Interviewer: The target is a putative transcription regulator from Loigolactobacillus: MDNYTLGNSVSLKLLNDKWAGIIIANLDETPSDFMNLREKVHGLSTLNLFNEVSKLNQFNLLDLTEDRRIALTNSGSSFKNILSELNRWGNQHANLKLVAEY

The starting binder is a nanobody, numbered sequentially along its chain: EVQLQASGGGLVQAGGSLRLSCAASGSTFRILEMAWYRQSPGKERELVAKSLLRRIEYADSVKGRFTISNDAAKNTVDLQMNSLKPEDTAVYYCNADVLYERGGVVEWKNVWGQGTQVTVSS

Computed backbone of the complex, before any changes:
């Protein structure tokens, strides 16, 4: 199996989920209460937010504890850095006039 | 309101197997954690196995013999008990920590089910 092809498939699935990026952007490695995340993530019901958090936990990007707190794993923090680099690249190199029409 | 129903108990000879099932039902909810506890007469209720999302833990006394598994589509958690010993005789209870929605308000709730008797004869 080609590790390059498998790695890209996993990464692209995460990038295509806009809620994954929004949730990860609002977390770090310091544990914080799930309901605090609810207050930061808009446009998604609390129960659907829990579904997304559970999905990210299955990808090993975050941990959720018995006391209902969330923290990024090392993998989650690494992915957060990747998202930051993609955002920086898009702002610096993409044709923003095309994006502004949408 | 969320309710838990435990089933699958019974009488079995030492060395045998049983499968317990815990089904969650009720209003709109999501499950953070499901666990099996047991209580023998005159003793305190003790943790047997728990599943917090993908993290699974077992009591040392059952490790290697019991397996917990989830079915999120059915909102059930099962406990497969193999190589049963007389010391495993107890009332088994399921417990869940859930995120519960009622009237637009969402809150955490911890729920216990009714017990199911497991008796292991020598």

Designer: Every structure and binding outcome here is a computed prediction, not a measurement.

Interviewer: The first step is V106Q. The binder's Val106, in CDR3, rests against the target's Thr46. How does this alter the predicted interaction?

Designer: It is diminished, and the model cannot place the variant with confidence. A longer, polar glutamine may suit this spot less well than a compact hydrophobic valine. The starting design remains the incumbent.

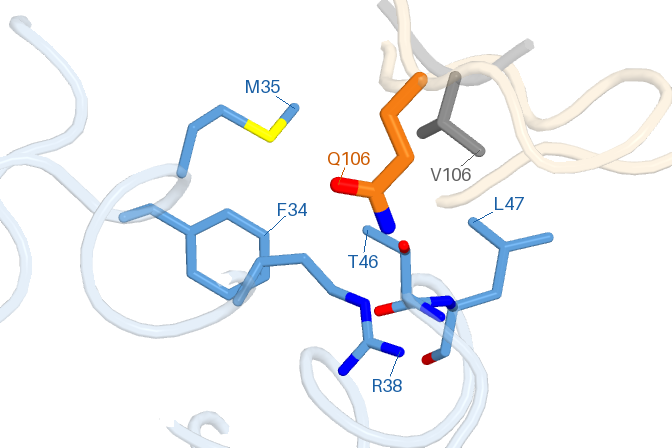
V106Q is laid onto the earlier pose, with the old side chain gray, the new one orange, and the target's Phe34, Met35, Arg38, Thr46 and Leu47 blue. Dashes in these pictures mark polar contacts in a single prediction; some don't hold up in repeat predictions, and the text doesn't count them.

Interviewer: In CDR2, the binder's Lys50 forms a salt bridge with the target's Glu66. Does K50T show enhanced predicted affinity over the incumbent?

Designer: No, diminished, with no reliable pose. Threonine is short and neutral, so it probably leaves that acid without its charged partner. Lys50 stays.

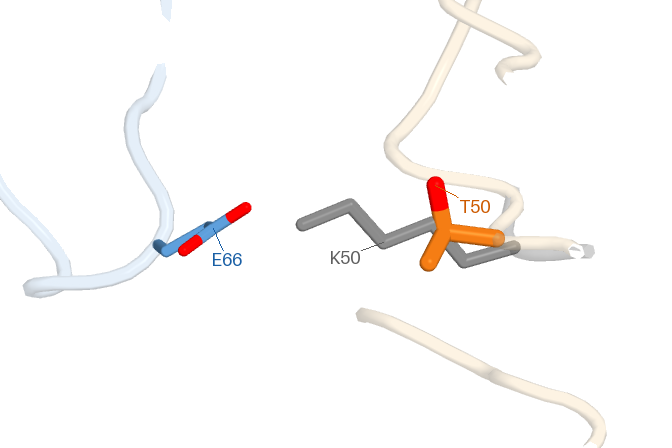
K50T is overlaid on the earlier pose beside the target's Glu66.

Interviewer: Asp97, in the binder's CDR3, pairs with the target's Arg68. Does D97E reduce predicted affinity?

Designer: Yes, it reduces it, and the binding mode becomes uncertain. The charge is unchanged, so I suspect geometry: an extra methylene could push the carboxylate out of position for the salt bridge.

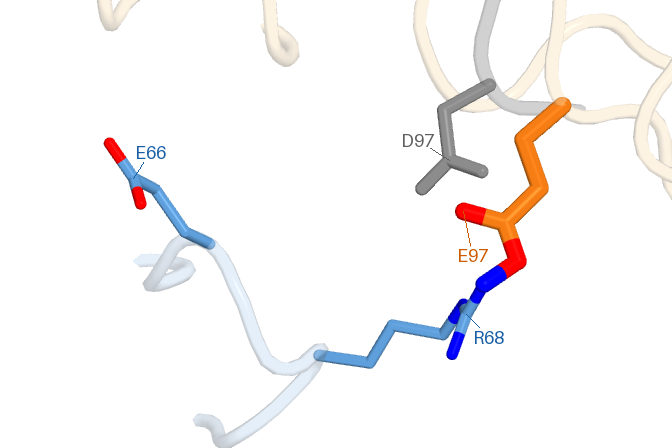
D97E is shown with the target's Glu66 and Arg68.

Interviewer: The binder's Glu101, also in CDR3, lies against the target's Leu47. Does E101D gain or lose affinity?

Designer: Neither; predicted affinity is about conserved. The shorter aspartate only grazes that leucine, which suggests that close contact there contributes little. The incumbent keeps its glutamate.

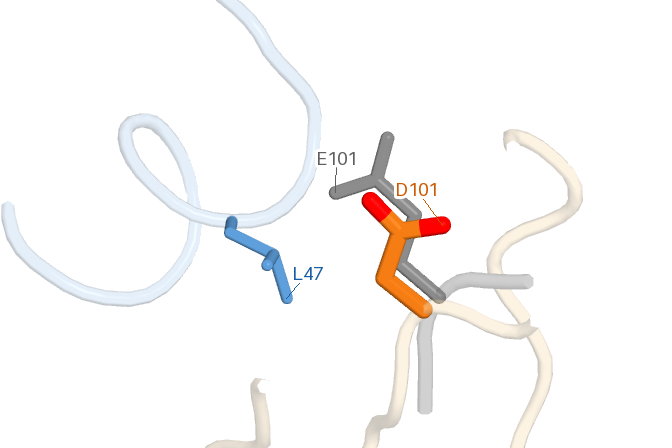
E101D is shown with the target's Leu47.

Interviewer: In CDR1, the binder's Arg30 touches the target's Leu47, Phe50 and Asn51, and hydrogen-bonds to that asparagine. What does R30T do to the interaction?

Designer: The predicted interaction weakens, and no dependable pose emerges. Arginine offers a long aliphatic stem for packing and a polar tip for hydrogen bonding. Threonine is probably too short to do both jobs.

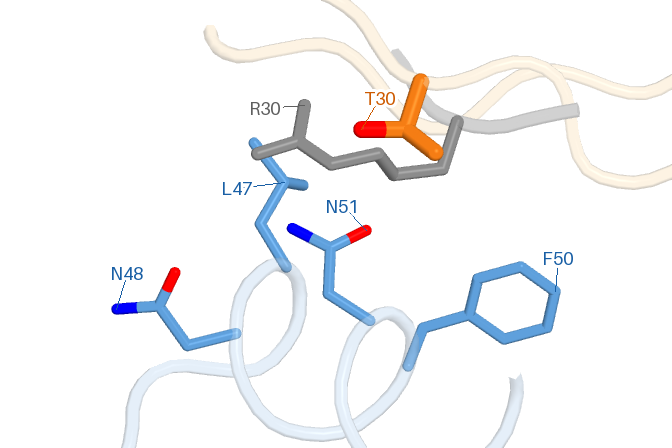
R30T is shown with the target's Leu47, Asn48, Phe50 and Asn51.

Interviewer: The binder's Trp108, in CDR3, contacts the target's Phe34, Phe50 and Arg68. Is affinity enhanced with W108D?

Designer: No, it is predicted to fall, and the variant's placement is unresolved. Aspartate might pair with the arginine in principle, but it likely cannot replace a broad ring next to the phenylalanines. Trp108 stays.

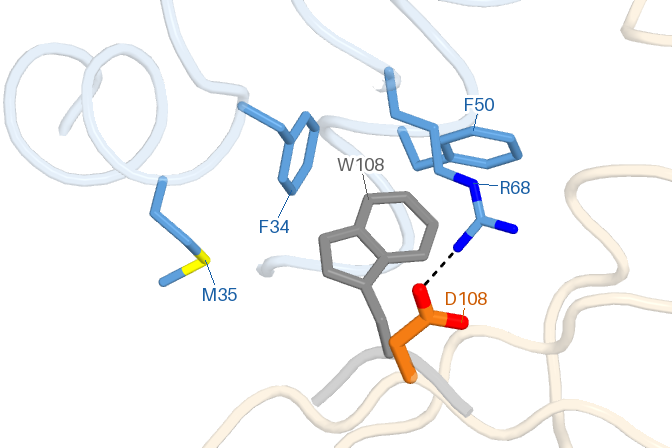
W108D is shown with the target's Phe34, Met35, Phe50 and Arg68.

Interviewer: Glu33, in the binder's CDR1, sits close to the target's Glu66, which carries the same charge. Does E33R reduce affinity?

Designer: No, it raises predicted affinity. The new arginine lies against the target's Glu66, and the likely benefit is relief of the repulsion between neighboring acids. E33R is carried forward as the incumbent.

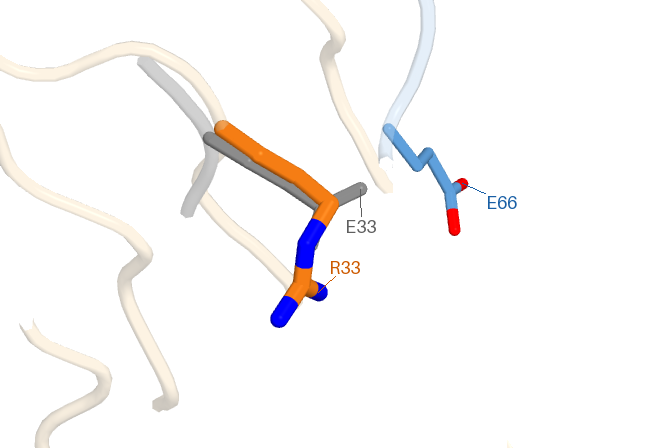
E33R is shown with the target's Glu66.

Interviewer: The binder's Arg54, in CDR2, touches the target's Asn57, Gln58 and Asn60, with hydrogen bonds to both asparagines. Does R54K gain or lose against the incumbent?

Designer: Neither; the prediction is about level. Lysine keeps the contact and main-chain hydrogen bond with the target's Asn57, and still bonds to Asn60. It gives up the Gln58 contact and the side-chain bond to Asn57's backbone. Either long, basic residue seems adequate for this polar patch, and Arg54 remains.

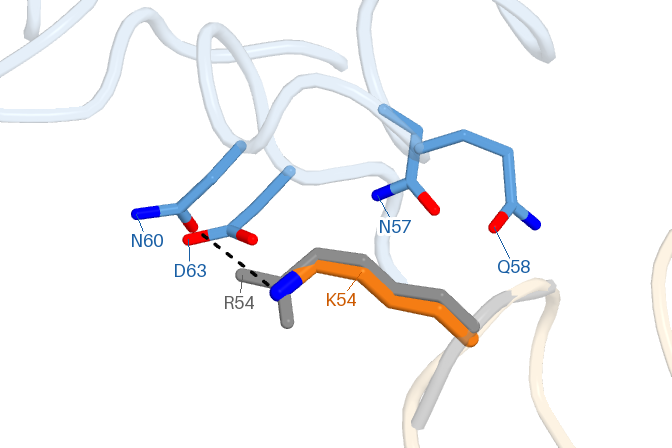
R54K is shown with the target's Asn57, Gln58, Asn60 and Asp63.

Interviewer: Back to the binder's Glu101, against the target's Leu47. How does E101Y alter the interaction?

Designer: It is greatly diminished in the prediction, which yields no trustworthy pose. Since aspartate is tolerated, the trouble may be the ring's bulk, the missing negative charge, or both. The edit is dropped.

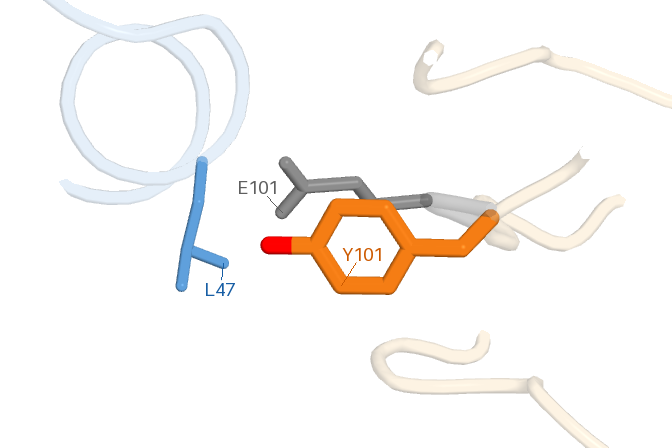
E101Y is shown with the target's Leu47.

Interviewer: The binder's Thr28, in CDR1, also touches the target's Leu47. Does T28V enhance affinity?

Designer: No, predicted affinity is diminished. Valine makes no lasting contact with the target. The binder's Arg30, Leu32 and Leu99 lose packing against the target's Asn51, Leu64 and Phe34, respectively, although its Lys50, Leu53 and Trp108 gain contacts. A branched, wholly nonpolar side chain here may shift how the loop sits. The incumbent stands.

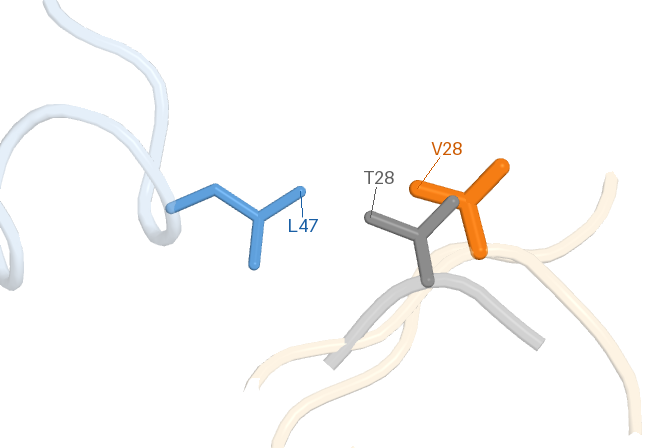
T28V is shown with the target's Leu47.

Interviewer: In CDR2, the binder's Leu52 lies along the target's Thr65 and Glu66. Does L52G reduce affinity?

Designer: Yes, predicted affinity drops sharply, and the model cannot settle on a pose. Glycine removes the side chain and adds flexibility, so it probably costs both packing and loop shape.

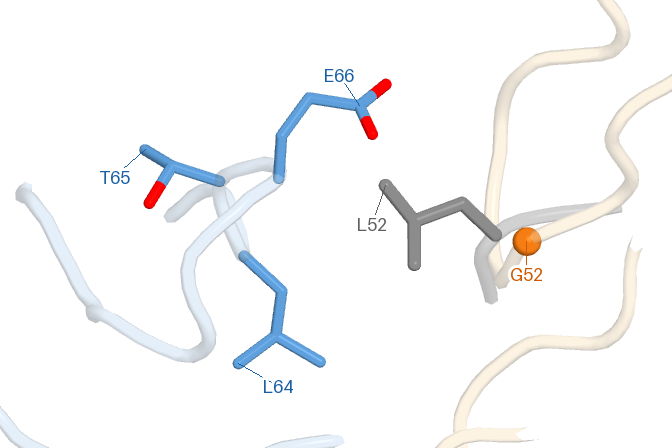
L52G is shown with the target's Leu64, Thr65 and Glu66.

Interviewer: L52R replaces that same leucine beside the target's Thr65 and Glu66. Does it gain or lose affinity?

Designer: It loses a great deal in the prediction, again with uncertain placement. A nearby acid does not guarantee a home for arginine, particularly with the binder's Arg33 and Lys50 close by. Both edits suggest this position needs a medium-sized hydrophobic side chain, so Leu52 stays.

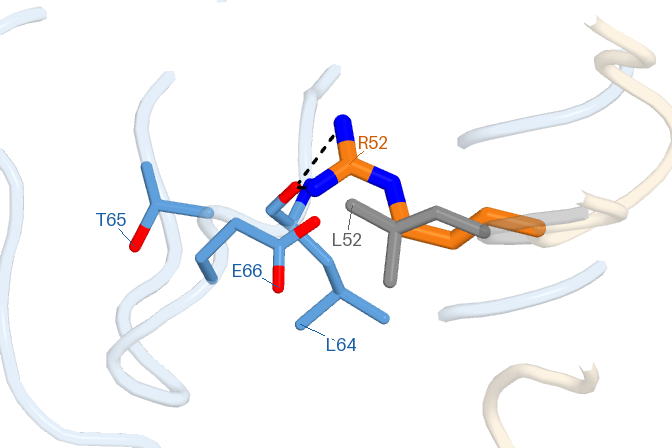
L52R is shown with the target's Leu64, Thr65 and Glu66.

Interviewer: Next door, the binder's Leu53 nestles against the target's Phe50, Asn57 and Leu64. What does L53N do to the interaction?

Designer: It is predicted to be much weaker, with no convincing pose. Asparagine is similar in size, but burying its amide against phenylalanine and leucine would likely sacrifice bonds to water for little return. The edit is dropped.

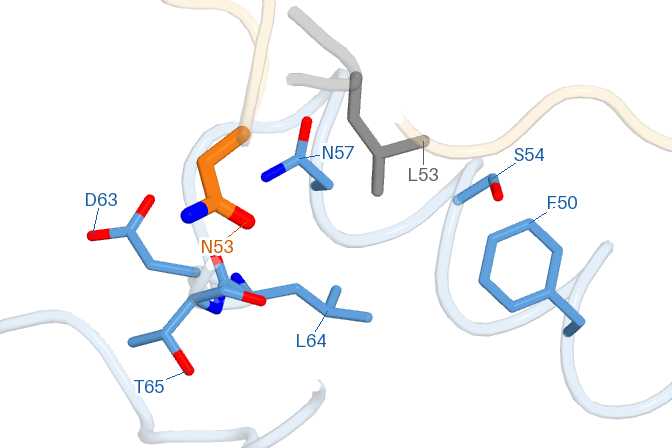
L53N is laid onto the earlier pose among the target's Phe50, Ser54, Asn57 and Leu64.

Interviewer: The binder's Arg30 still contacts the target's Leu47 and Phe50 and bonds to Asn51. Does R30I show enhanced affinity?

Designer: No, diminished in the model. Isoleucine touches the target's Thr46, Leu47 and Phe50, but the Asn51 bond is gone. The binder's Leu53 gains the target's Ser54, while its Leu99 and Trp108 both come away from the target's Phe50, and Leu99 also leaves Leu47. As with threonine, a short branched residue seems unable to match arginine's reach, so Arg30 stays.

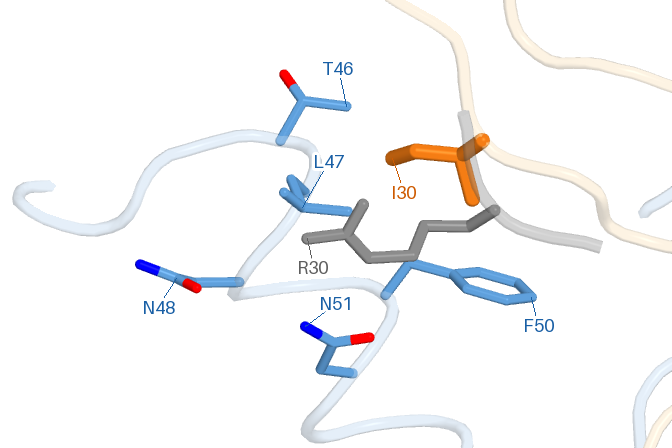
R30I is shown with the target's Thr46, Leu47, Phe50 and Asn51.

Interviewer: Now T28A, replacing the binder's threonine that touches the target's Leu47. Does it reduce affinity?

Designer: No, it raises predicted affinity, although alanine hardly brushes that leucine. The contacts don't explain the gain. Given the valine result, a small, unbranched residue may simply let the loop settle better. T28A joins E33R in the incumbent.

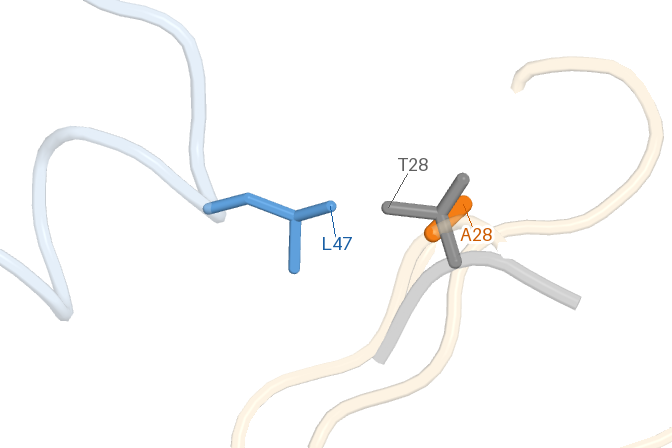
T28A is shown with the target's Leu47.

Interviewer: In this incumbent, the binder's Arg33 both touches the target's Glu66 and forms a salt bridge with it. Does R33I gain or lose affinity?

Designer: Neither; predicted affinity is roughly conserved. Isoleucine keeps the contact without the salt bridge. The binder's Glu57 now sits near the target's Glu66, and its Arg54 loses a main-chain bond to the target's Asn57. That a neutral residue does about as well suggests E33R helps mainly by removing the acid. Arg33 is retained.

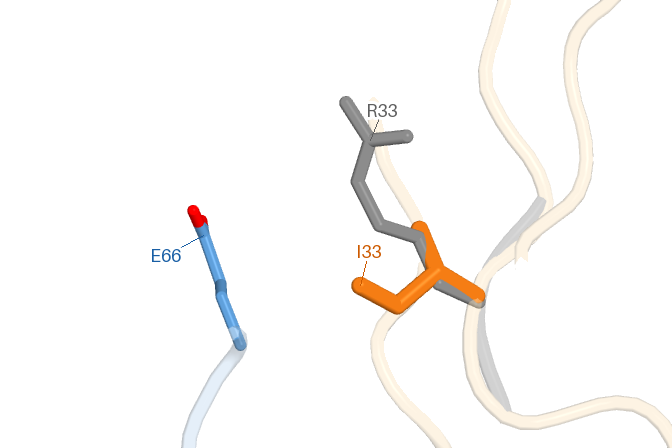
R33I is shown with the target's Glu66.

Interviewer: The binder's Leu32, in CDR1, contacts the target's Phe50, Leu64 and Arg68. How does L32W alter the interaction?

Designer: The predicted interaction is greatly enhanced. Tryptophan keeps those contacts, extends to the target's Phe34, Arg69 and Ile70, and hydrogen-bonds to the backbone of Thr65. It probably fills a largely hydrophobic pocket that leucine only partly occupies, with its ring NH supplying a polar anchor.

The binder's Leu52 and Leu53 also gain contact with the target's Leu64 and Ser54, respectively, and its Glu101 bonds to the target's Thr46 backbone. Its Arg30, Arg54 and Trp108 each give up some contact. L32W is carried forward.

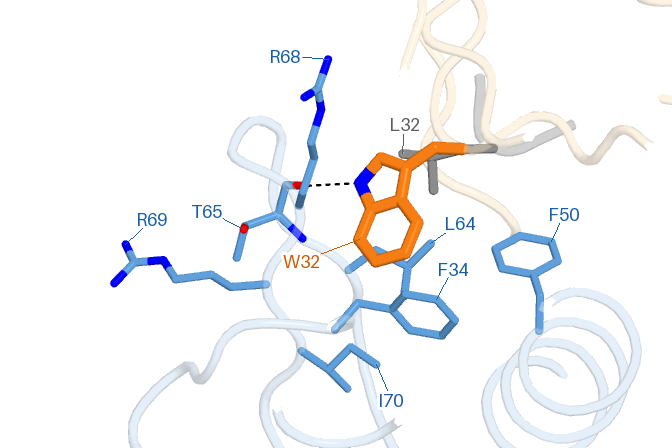
L32W is shown with the target's Phe34, Phe50, Leu64, Thr65, Arg68, Arg69 and Ile70.

Interviewer: Which design is best overall?

Designer: T28A+L32W+E33R, which is predicted to bind far better than the start and has a confidently modelled interface. Its sequence is: EVQLQASGGGLVQAGGSLRLSCAASGSAFRIWRMAWYRQSPGKERELVAKSLLRRIEYADSVKGRFTISNDAAKNTVDLQMNSLKPEDTAVYYCNADVLYERGGVVEWKNVWGQGTQVTVSS

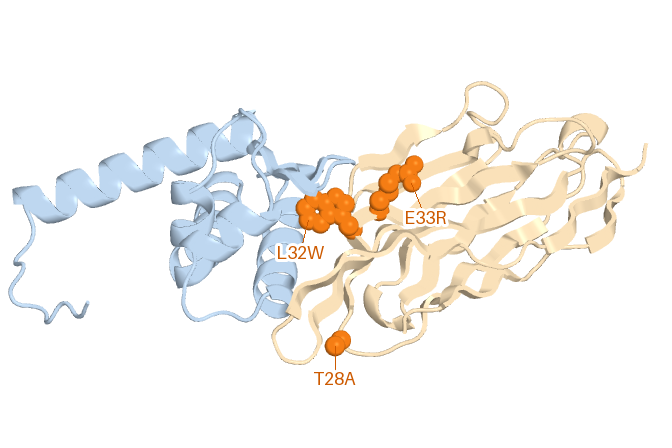
The final complex shows the target in pale blue and the binder in pale orange, with the T28A+L32W+E33R side chains as orange spheres.

Interviewer: What does this target want from a binder?

Designer: The predictions favor hydrophobic coverage of the target's Phe34, Phe50 and Leu64. On the binder, that means tryptophan at 32 and 108 and leucine at 52 and 53, with compact Val106 beside the target's Thr46. The binder's Leu99 also contributes contacts, though no edit tests it.

Around that core, they favor well-fitted polar partners: the binder's Lys50 for the target's Glu66, its Asp97 for the target's Arg68, and its Arg30 for the target's Asn51. There is more latitude at binder positions 33, for arginine or isoleucine, 54, for arginine or lysine, and 101, for either acid. Position 28 does best with a small alanine.

They disfavor an acid at binder position 33, valine at 28, short branched residues at 30, tyrosine at 101, and glycine or polar replacements in the hydrophobic core. Even a charge-preserving edit can cost predicted affinity when, as at 97, it changes the side chain's length.